Side-chain replacements in a minibinder against Spiroplasma dihydrofolate reductase

The binder covers a surface of Spiroplasma dihydrofolate reductase formed by two short helical stretches, the neighbouring loops and the C-terminal end of the chain. Hydrophobic side chains lie there among polar and charged ones. All structures and binding outcomes described here are computed predictions, and none has been measured.

Target sequence: MIKLIWAQTKSGIIGKDNKLPWKISQEMAFFKAMTINKAILMGRKTFEAIGSKALPDRQNFVLSSQNTSNSDNLEWIKDVNELIQKYKNNNKEDLMVIGGSQVYKLLFPFADELIVSIIKKDYDGDTKFPDLSFSDFRVYSEEEYDDFIVKKYERIF

Starting binder, 86 residues: SYEELVNALGTQQLLVDYLAQRLQKRYDAYMARKDSMGEEERRREEEIIAKMARKLKAAVAELQRLGAEVYREYLAHGGKLPWQLQ

This is the structural model for those sequences.
């Protein structure tokens, strides 16, 4: 399955100066739990924002026109077409799309699920989640944490 | 860039194929069950199928637009694909 996962403010802020504007340990733990032992897809700016190292215990794919060498659990790709083919209509394995805005926008038409952490406190930022319609999806799970609410959406058509 | 445009065309073809498969699956499931559905359920399913058909039609139109744009770039580059230009 192809799944988008992100955290945002109520107003849709996902970043400031290539970093999260917040630091919420429980949300970081949720993100790890949702992505561990899976394939993850990100853009170059997101890879740089996480420290330019592959996240451990996950297969990392970085979308970029500028390649560096692959390493264990890190593969640079120039387009998403092979990943889309591998993970669409695949009930056994997940591709977790972890950002940024352009990669979310690119993969959104193929997404089977959306996993959104809504941060309760308001934060200023310079980057928003893309203006995309969720009309093809419905909320199937909502779970409240101390500092955020997780909404899970499934595609209905 | 020319290479990015060719990649976008490929991604759009995957989207068209994906939407067509989902529409066909939904339509076949509806046709198999429609005589046993209530009127409200039938109307809802027909609205969903109509929305899916509109999305597929729009995706095909975008595929055709990208195809024409790639062809123009192809001619502008002497009839060579991006990987032939290195």
């Amino acid at each position: 399955m192809i799944k988008l996962i992100w955290a945002q403010t109520k107003s849709g802020i996902i970043g400031k100066d290539n970093k999260l504007p917040w630091k919420i340990s429980q949300e970081m733990a949720f993100f790890k739990a949702m992505t561990i032992n899976k394939a993850i897809l990100m853009g170059r700016k997101t890879f740089e924002a996480i420290g330019s190292k592959a996240l451990p215990d996950r297969q990392n794919f970085v979308l970029s026109s500028q390649n560096t060498s692959n390493s264990d659990n890190l593969e640079w790709i120039k387009d998403v077409n092979e990943l889309i083919q591998k993970y669409k209509n695949n009930n056994k394995e997940d591709l977790m799309v972890i950002g940024g805005s352009q990669v979310y926008k690119l993969l959104f038409p193929f997404a089977d699920e959306l996993i959104v952490s809504i941060i309760k406190k308001d934060y200023d930022g310079d980057t928003k989640f893309p203006d995309l319609s969720f009309s093809d999806f419905r909320v199937y799970s909502e779970e409240e944490y101390d500092d955020f609410i997780v909404k899970k959406y499934e595609r209905i058509f | 860039s020319y290479e990015e445009l060719v990649n976008a065309l490929g991604t759009q073809q995957l989207l068209v194929d994906y939407l067509a498969q989902r529409l066909q699956k939904r339509y076949d499931a509806y046709m198999a069950r429609k005589d046993s559905m209530g009127e409200e359920e039938r109307r809802r399913e027909e609205e969903i199928i109509a929305k899916m058909a509109r999305k597929l039609k729009a995706a095909v139109a975008e595929l055709q637009r990208l195809g024409a744009e790639v062809y123009r770039e192809y001619l502008a580059h002497g009839g060579k694909l991006p990987w032939q230009l290195q």

The binder's first helix runs past the target's Asn81, Phe110 and Asn89, while its second meets Asp136 and the terminal Phe157. Each mutant is made from the current lead, initially the starting design, and compared with it.

The first mutant combines Asp17Asn and Lys55Arg. The binder's Asp17 grazes the target's Lys88, and Lys55 forms a salt bridge with the target's Asp136, close to the like-charged Arg155. Predicted binding is essentially unchanged, so the starting design remains the lead. Arg55 keeps the salt bridge and Asn17 has no lasting contact. Exchanging one positive side chain for another probably preserves the relevant chemistry.

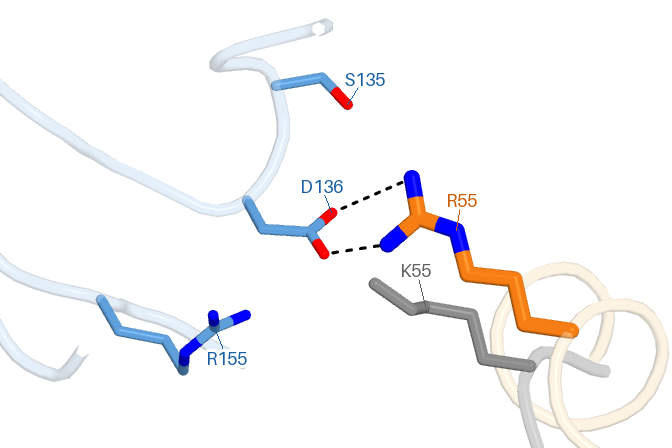
Lys55Arg near the target's Ser135, Asp136 and Arg155, with the old side chain gray, the new one orange and target residues blue. Each close-up shows one of several predicted models, with close polar atoms joined by dashes; the text follows the consensus of the predictions, so the two can differ.

Leu14Ile and Leu15Ile both alter the first helix. Leu14 rests against the target's Asn81, Ile84, Gln85 and Phe110, and Leu15 against Pro109 and Phe110. This mutant is predicted to bind more weakly. Ile15 keeps its partners, but Ile14 loses Ile84. Isoleucine is as hydrophobic as leucine but branches closer to the backbone, so shape is the likely problem.

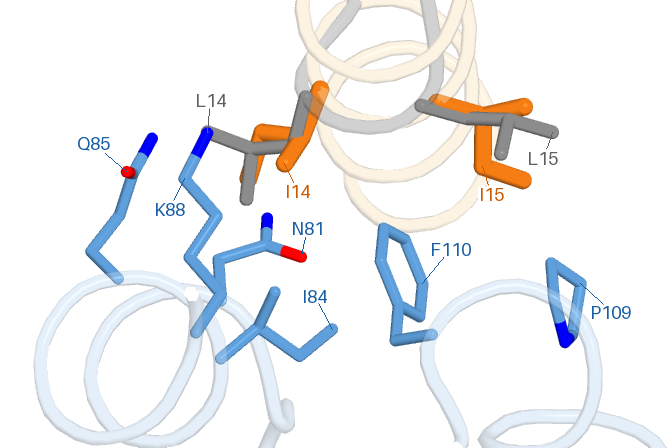
Leu14Ile and Leu15Ile beside the target's Ile84, Pro109 and Phe110.

Leu14Arg changes the same leucine by the target's Ile84 and Phe110. It comes with Arg22Gln, at an arginine that lies against the target's Arg155 and hydrogen-bonds to the Phe157 backbone. The prediction is for much weaker binding. No reliable arrangement of the complex emerges, leaving no new contacts to read. Putting a charge into a hydrophobic patch could be costly, as could shortening residue 22.

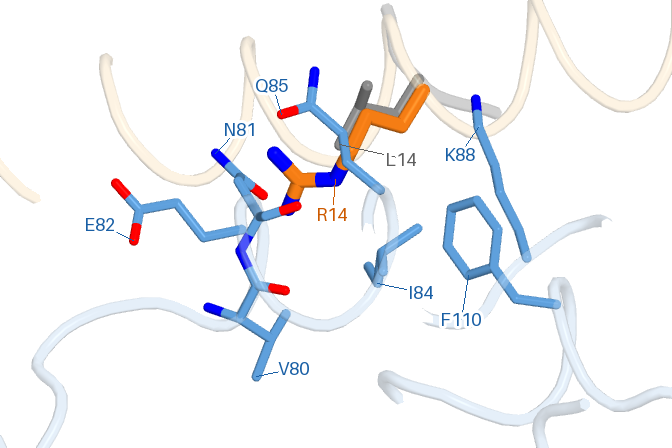
Leu14Arg, laid onto the earlier design's pose, near the target's Asn81, Ile84 and Phe110.

With Leu14Ser and Leu15Lys, both leucines covering the target's Phe110 become polar. The mutant is predicted to bind far more weakly, and its placement on the target is uncertain. Presumably a small hydroxyl side chain and a charged one cannot supply the nonpolar cover that the leucines give.

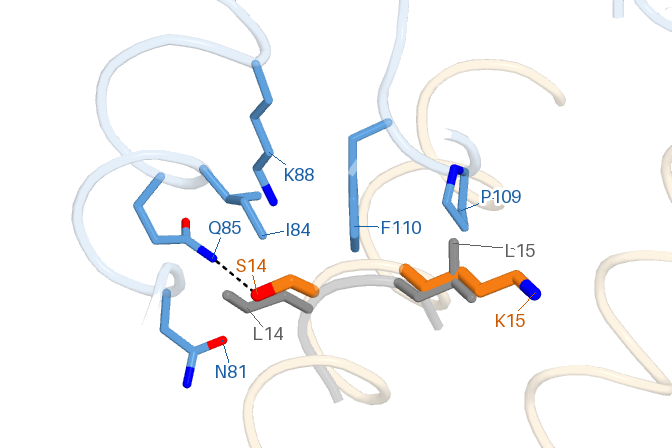
Leu14Ser and Leu15Lys with the target's Ile84, Pro109 and Phe110.

Gln12Ala in the first helix and Gln64Lys in the second replace glutamines that have no regular contact with the target. The pair is predicted to bind more tightly and becomes the current lead. Neither new residue engages the target, although the binder's Asn7 gains a hydrogen bond with the target's Asn81, involving the backbone. The effect may be indirect, since alanine favors helices, but the contacts do not establish a cause.

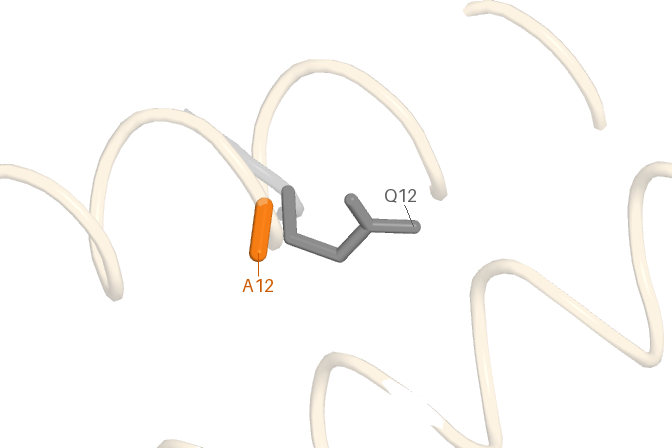
Gln12Ala, with no target residue near enough to draw.

Next come Glu3Trp and Thr11Ile. In the current lead, Glu3 forms a salt bridge with the target's Lys78, and Thr11 hydrogen-bonds to Asn81 while touching Phe110. Weaker binding is predicted. Trp3 finds no stable partner, Ile11 packs against the target's Val80, Leu106 and Phe110, and the bond from the binder's Asn7 to Asn81 disappears. The new packing apparently fails to make up for the combined polar losses.

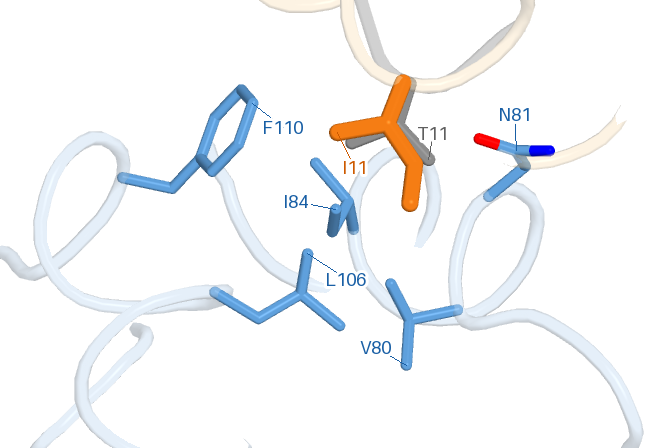
Thr11Ile among the target's Val80, Asn81, Leu106 and Phe110.

Leu19Lys and Arg26Tyr lie farther along the first helix. Leu19 makes no consistent target contact, while Arg26 hydrogen-bonds to the backbone of the target's Ile156. This mutant is predicted to bind much more tightly and takes over as the current lead, keeping Ala12 and Lys64.

The new side chains do not explain the gain: Tyr26 has no settled contact, and Lys19 sits near the target's Arg155, a like charge. Elsewhere, the binder's Leu14 and Tyr18 now reach the target's Lys88, and Tyr18 also meets Asn89, while Lys51 gives up its bonds to the target's Ser135 and Asp136. The binder may be seating its first helix better.

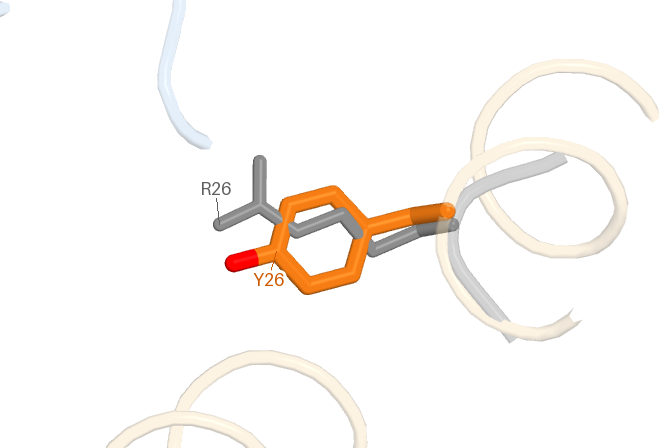
Arg26Tyr, with the old binder laid onto the new pose and no target residue within drawing range.

Gln21Met and Arg22Glu change adjacent residues. Gln21 hydrogen-bonds to the target's Asn89, and Arg22 now bonds to the Ile156 backbone while lying against Arg155. Predicted binding is much weaker. Met21 only brushes Asn89, Glu22 forms a salt bridge with the target's Lys88, and the binder's Tyr18 loses Asn89 and its hydrogen bond to Asp112. Reversing the charge near Arg155 looks attractive, but glutamate cannot donate a hydrogen bond to a backbone carbonyl, which may matter more.

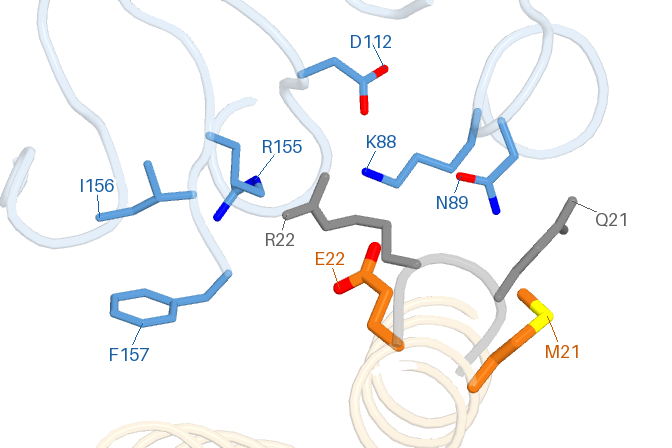
Gln21Met and Arg22Glu near the target's Lys88, Asn89, Arg155 and Ile156.

Another mutant pairs Gly10Glu with Tyr18Phe. Gly10 scarcely reaches the target's Asn81, whereas Tyr18 contacts Lys88, Asn89, Phe110, Asp112 and Arg155 and hydrogen-bonds to Asp112. It is predicted to bind far more weakly. Glu10 adds hydrogen bonds to Asn81 and Gln85, but Phe18 retains only Lys88 and Arg155. The tyrosine hydroxyl may hold the ring in position, though the added bulk at position 10 could also shift the helix.

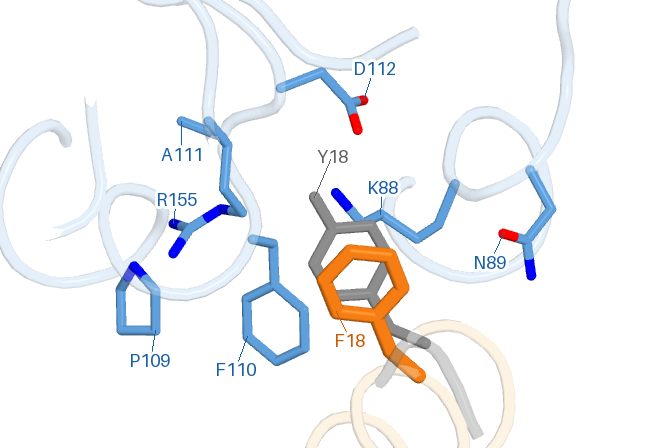
Tyr18Phe among the target's Lys88, Asn89, Phe110, Asp112 and Arg155.

Lys25Leu and Lys51His remove a lysine from each helix. Lys25 skims the target's Asn91, and Lys51 lies against Phe157. Here the computed binding is much weaker. Leu25 holds no target contact, while His51 keeps Phe157 and hydrogen-bonds to Asp136. However, the binder's Leu14 loses the target's Lys88, and Tyr18 loses packing with Asn89 and Asp112, suggesting a less favorable seat for the first helix.

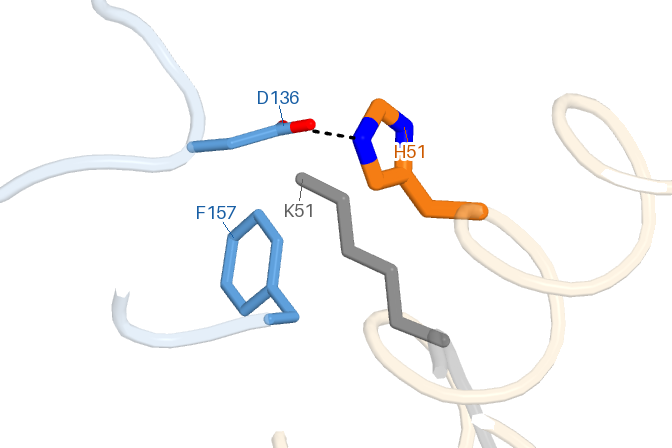
Lys51His beside the target's Asp136 and Phe157.

Lys51His, at the lysine against the target's Phe157, is also tried with Asp17Ser, where the aspartate lightly touches the target's Lys88 and Asn89. This combination is predicted to bind much more weakly. Ser17 makes no lasting contact, and His51 bonds to Asp136 but leaves Phe157. The binder's Tyr18 gains a hydrogen bond to Lys88 while losing the one to Asp112. Histidine is the common suspect in these two mutants, although it is never tested alone.

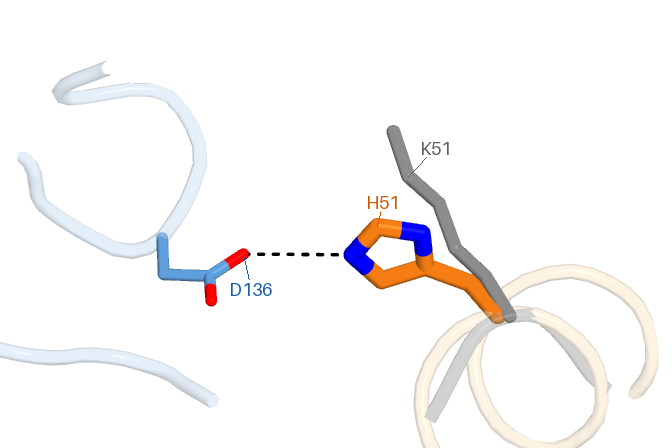
Lys51His near the target's Asp136, with the old binder laid onto the new pose.

Lys19Gln removes the charge near the target's Arg155, and the accompanying Lys25Arg changes the residue at the edge of Asn91. A large drop in binding strength is predicted. Gln19 has no regular partner, Arg25 hydrogen-bonds to the target's Asn89, and the binder's Lys51 regains its salt bridge with Asp136. Yet Leu14 and Tyr18 lose packing around the target's Lys88, Asn89 and Asp112. That packing seems to count for more than the added polar bonds.

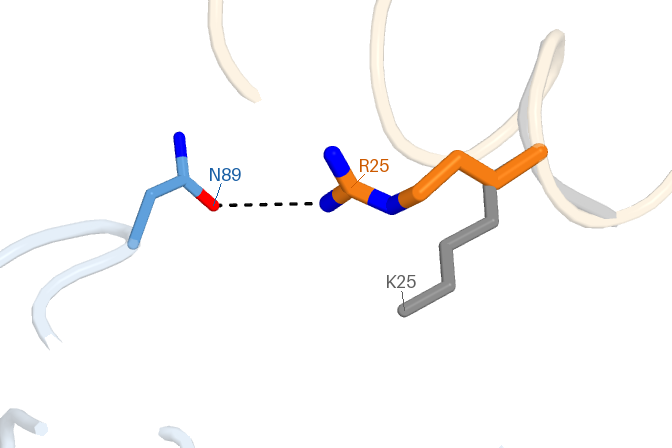
Lys25Arg beside the target's Asn89, with the old binder laid onto the new pose.

Leu15Trp and Ile48Phe enlarge two hydrophobic residues, the first resting on the target's Pro109 and Phe110 and the second on Phe157. The mutant is expected to bind far more weakly. No dependable pose is obtained, so crowding by one or both rings is only a plausible guess.

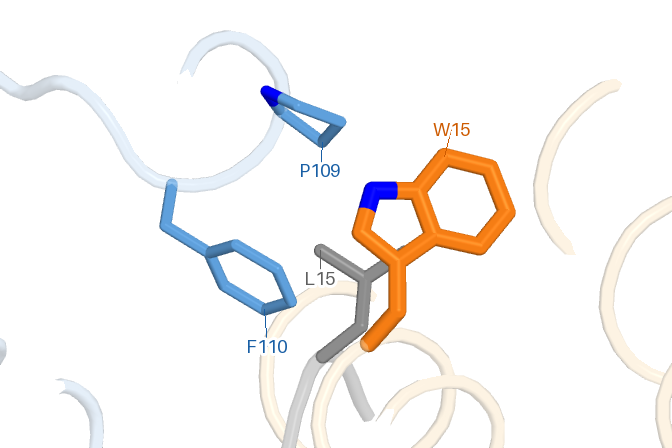
Leu15Trp next to the target's Pro109 and Phe110.

Leu15Phe and Tyr18Met change the leucine over the target's Pro109 and Phe110 and the tyrosine bonded to Asp112. The result is much weaker predicted binding. Phe15 keeps the leucine's partners, but Met18 touches only Phe110. Methionine has neither a flat ring nor a hydroxyl, which probably costs it the tyrosine's wider reach, though Phe15 may contribute to the loss.

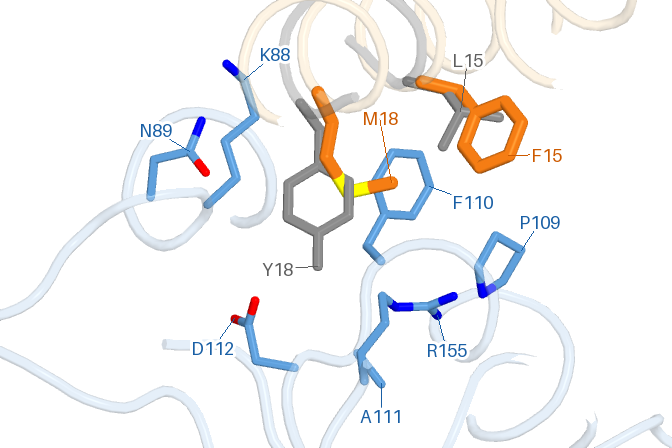
Leu15Phe and Tyr18Met with the target's Lys88, Pro109, Phe110 and Asp112.

Gln21Asn and Arg22Ile shorten the side chains that hydrogen-bond to the target's Asn89 and Ile156 backbone, respectively. The pair is predicted to bind far more weakly. Asn21 no longer holds Asn89, Ile22 just grazes Phe157, and the binder's Tyr18 loses its bond to Asp112. Asparagine keeps the amide group, so its lost contact suggests that length matters along with polarity.

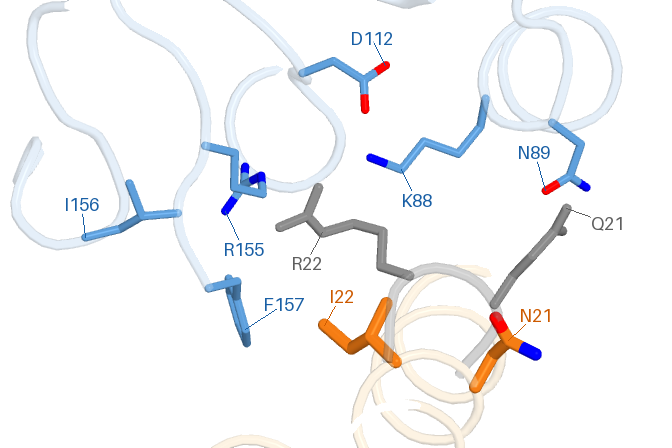
Gln21Asn and Arg22Ile near the target's Asn89, Arg155, Ile156 and Phe157.

Thr11Asn and Leu14Gln introduce amides where threonine bonds to the target's Asn81 and leucine packs from Asn81 across to Lys88 and Phe110. Binding is predicted to weaken. Asn11 makes only glancing contacts, while Gln14 still touches Ile84 and Phe110 and hydrogen-bonds to Gln85, Lys88 and the Asn81 backbone. Polar groups must shed water to make such bonds, so these may be a poor trade for leucine's hydrophobic fit.

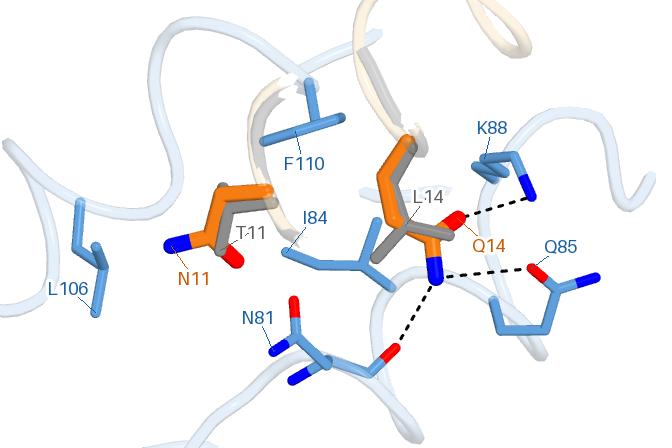
Thr11Asn and Leu14Gln among the target's Asn81, Ile84, Gln85, Lys88 and Phe110.

Thr11Phe and Lys55Phe put rings in place of the threonine bonded to the target's Asn81 and the lysine that pairs with Asp136 and touches Phe157. The mutant is predicted to bind about as tightly as the current lead, which is retained. Phe11 packs against the target's Val80, Ile84, Leu106 and Phe110, and Phe55 stays against Asp136 and Phe157. Nonpolar contact may offset the lost hydrogen bond and salt bridge, or the two replacements may cancel each other.

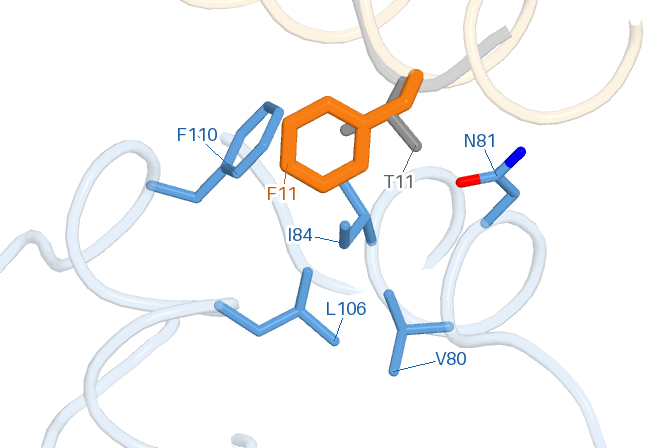
Thr11Phe against the target's Val80, Ile84, Leu106 and Phe110.

The best design overall carries Gln12Ala, Leu19Lys, Arg26Tyr and Gln64Lys. It is predicted to bind much more tightly than the starting binder, with a confidently modelled interface.

Final binder: SYEELVNALGTAQLLVDYKAQRLQKYYDAYMARKDSMGEEERRREEEIIAKMARKLKAAVAELKRLGAEVYREYLAHGGKLPWQLQ

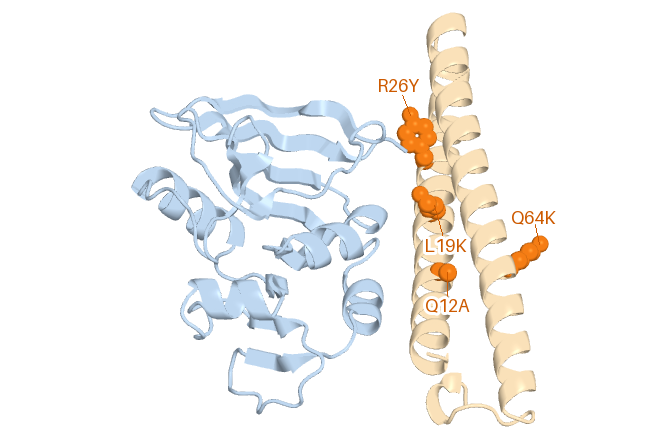
The whole final complex, with the target pale blue, the binder pale orange and side chains that differ from the start as orange spheres.

Because the replacements come in pairs, preferences at single positions remain inferences. The predictions favor leucine at binder positions 14 and 15, covering the target's Ile84, Pro109 and Phe110, and tyrosine at 18, packed by Lys88 and Asn89 with a hydrogen bond to Asp112. They favor long hydrogen-bond donors next along the helix, Gln21 for the target's Asn89 and Arg22 for its C-terminal backbone. On the second helix, Ile48, Lys51, Met52 and Lys55 cover the target's Phe157. There is some latitude at position 11, for threonine or possibly phenylalanine, and at 55, for lysine, arginine or possibly phenylalanine. Ala12, Lys19, Tyr26 and Lys64 are worth keeping despite their lack of direct bonds to the target.

The predictions argue against polar, differently branched or bulkier substitutes for the two leucines, against giving up Tyr18 or shortening residues 21 and 22, and against histidine at 51. They also disfavor adding a hydrogen bond or salt bridge at the expense of the packing around the binder's Leu14 and Tyr18.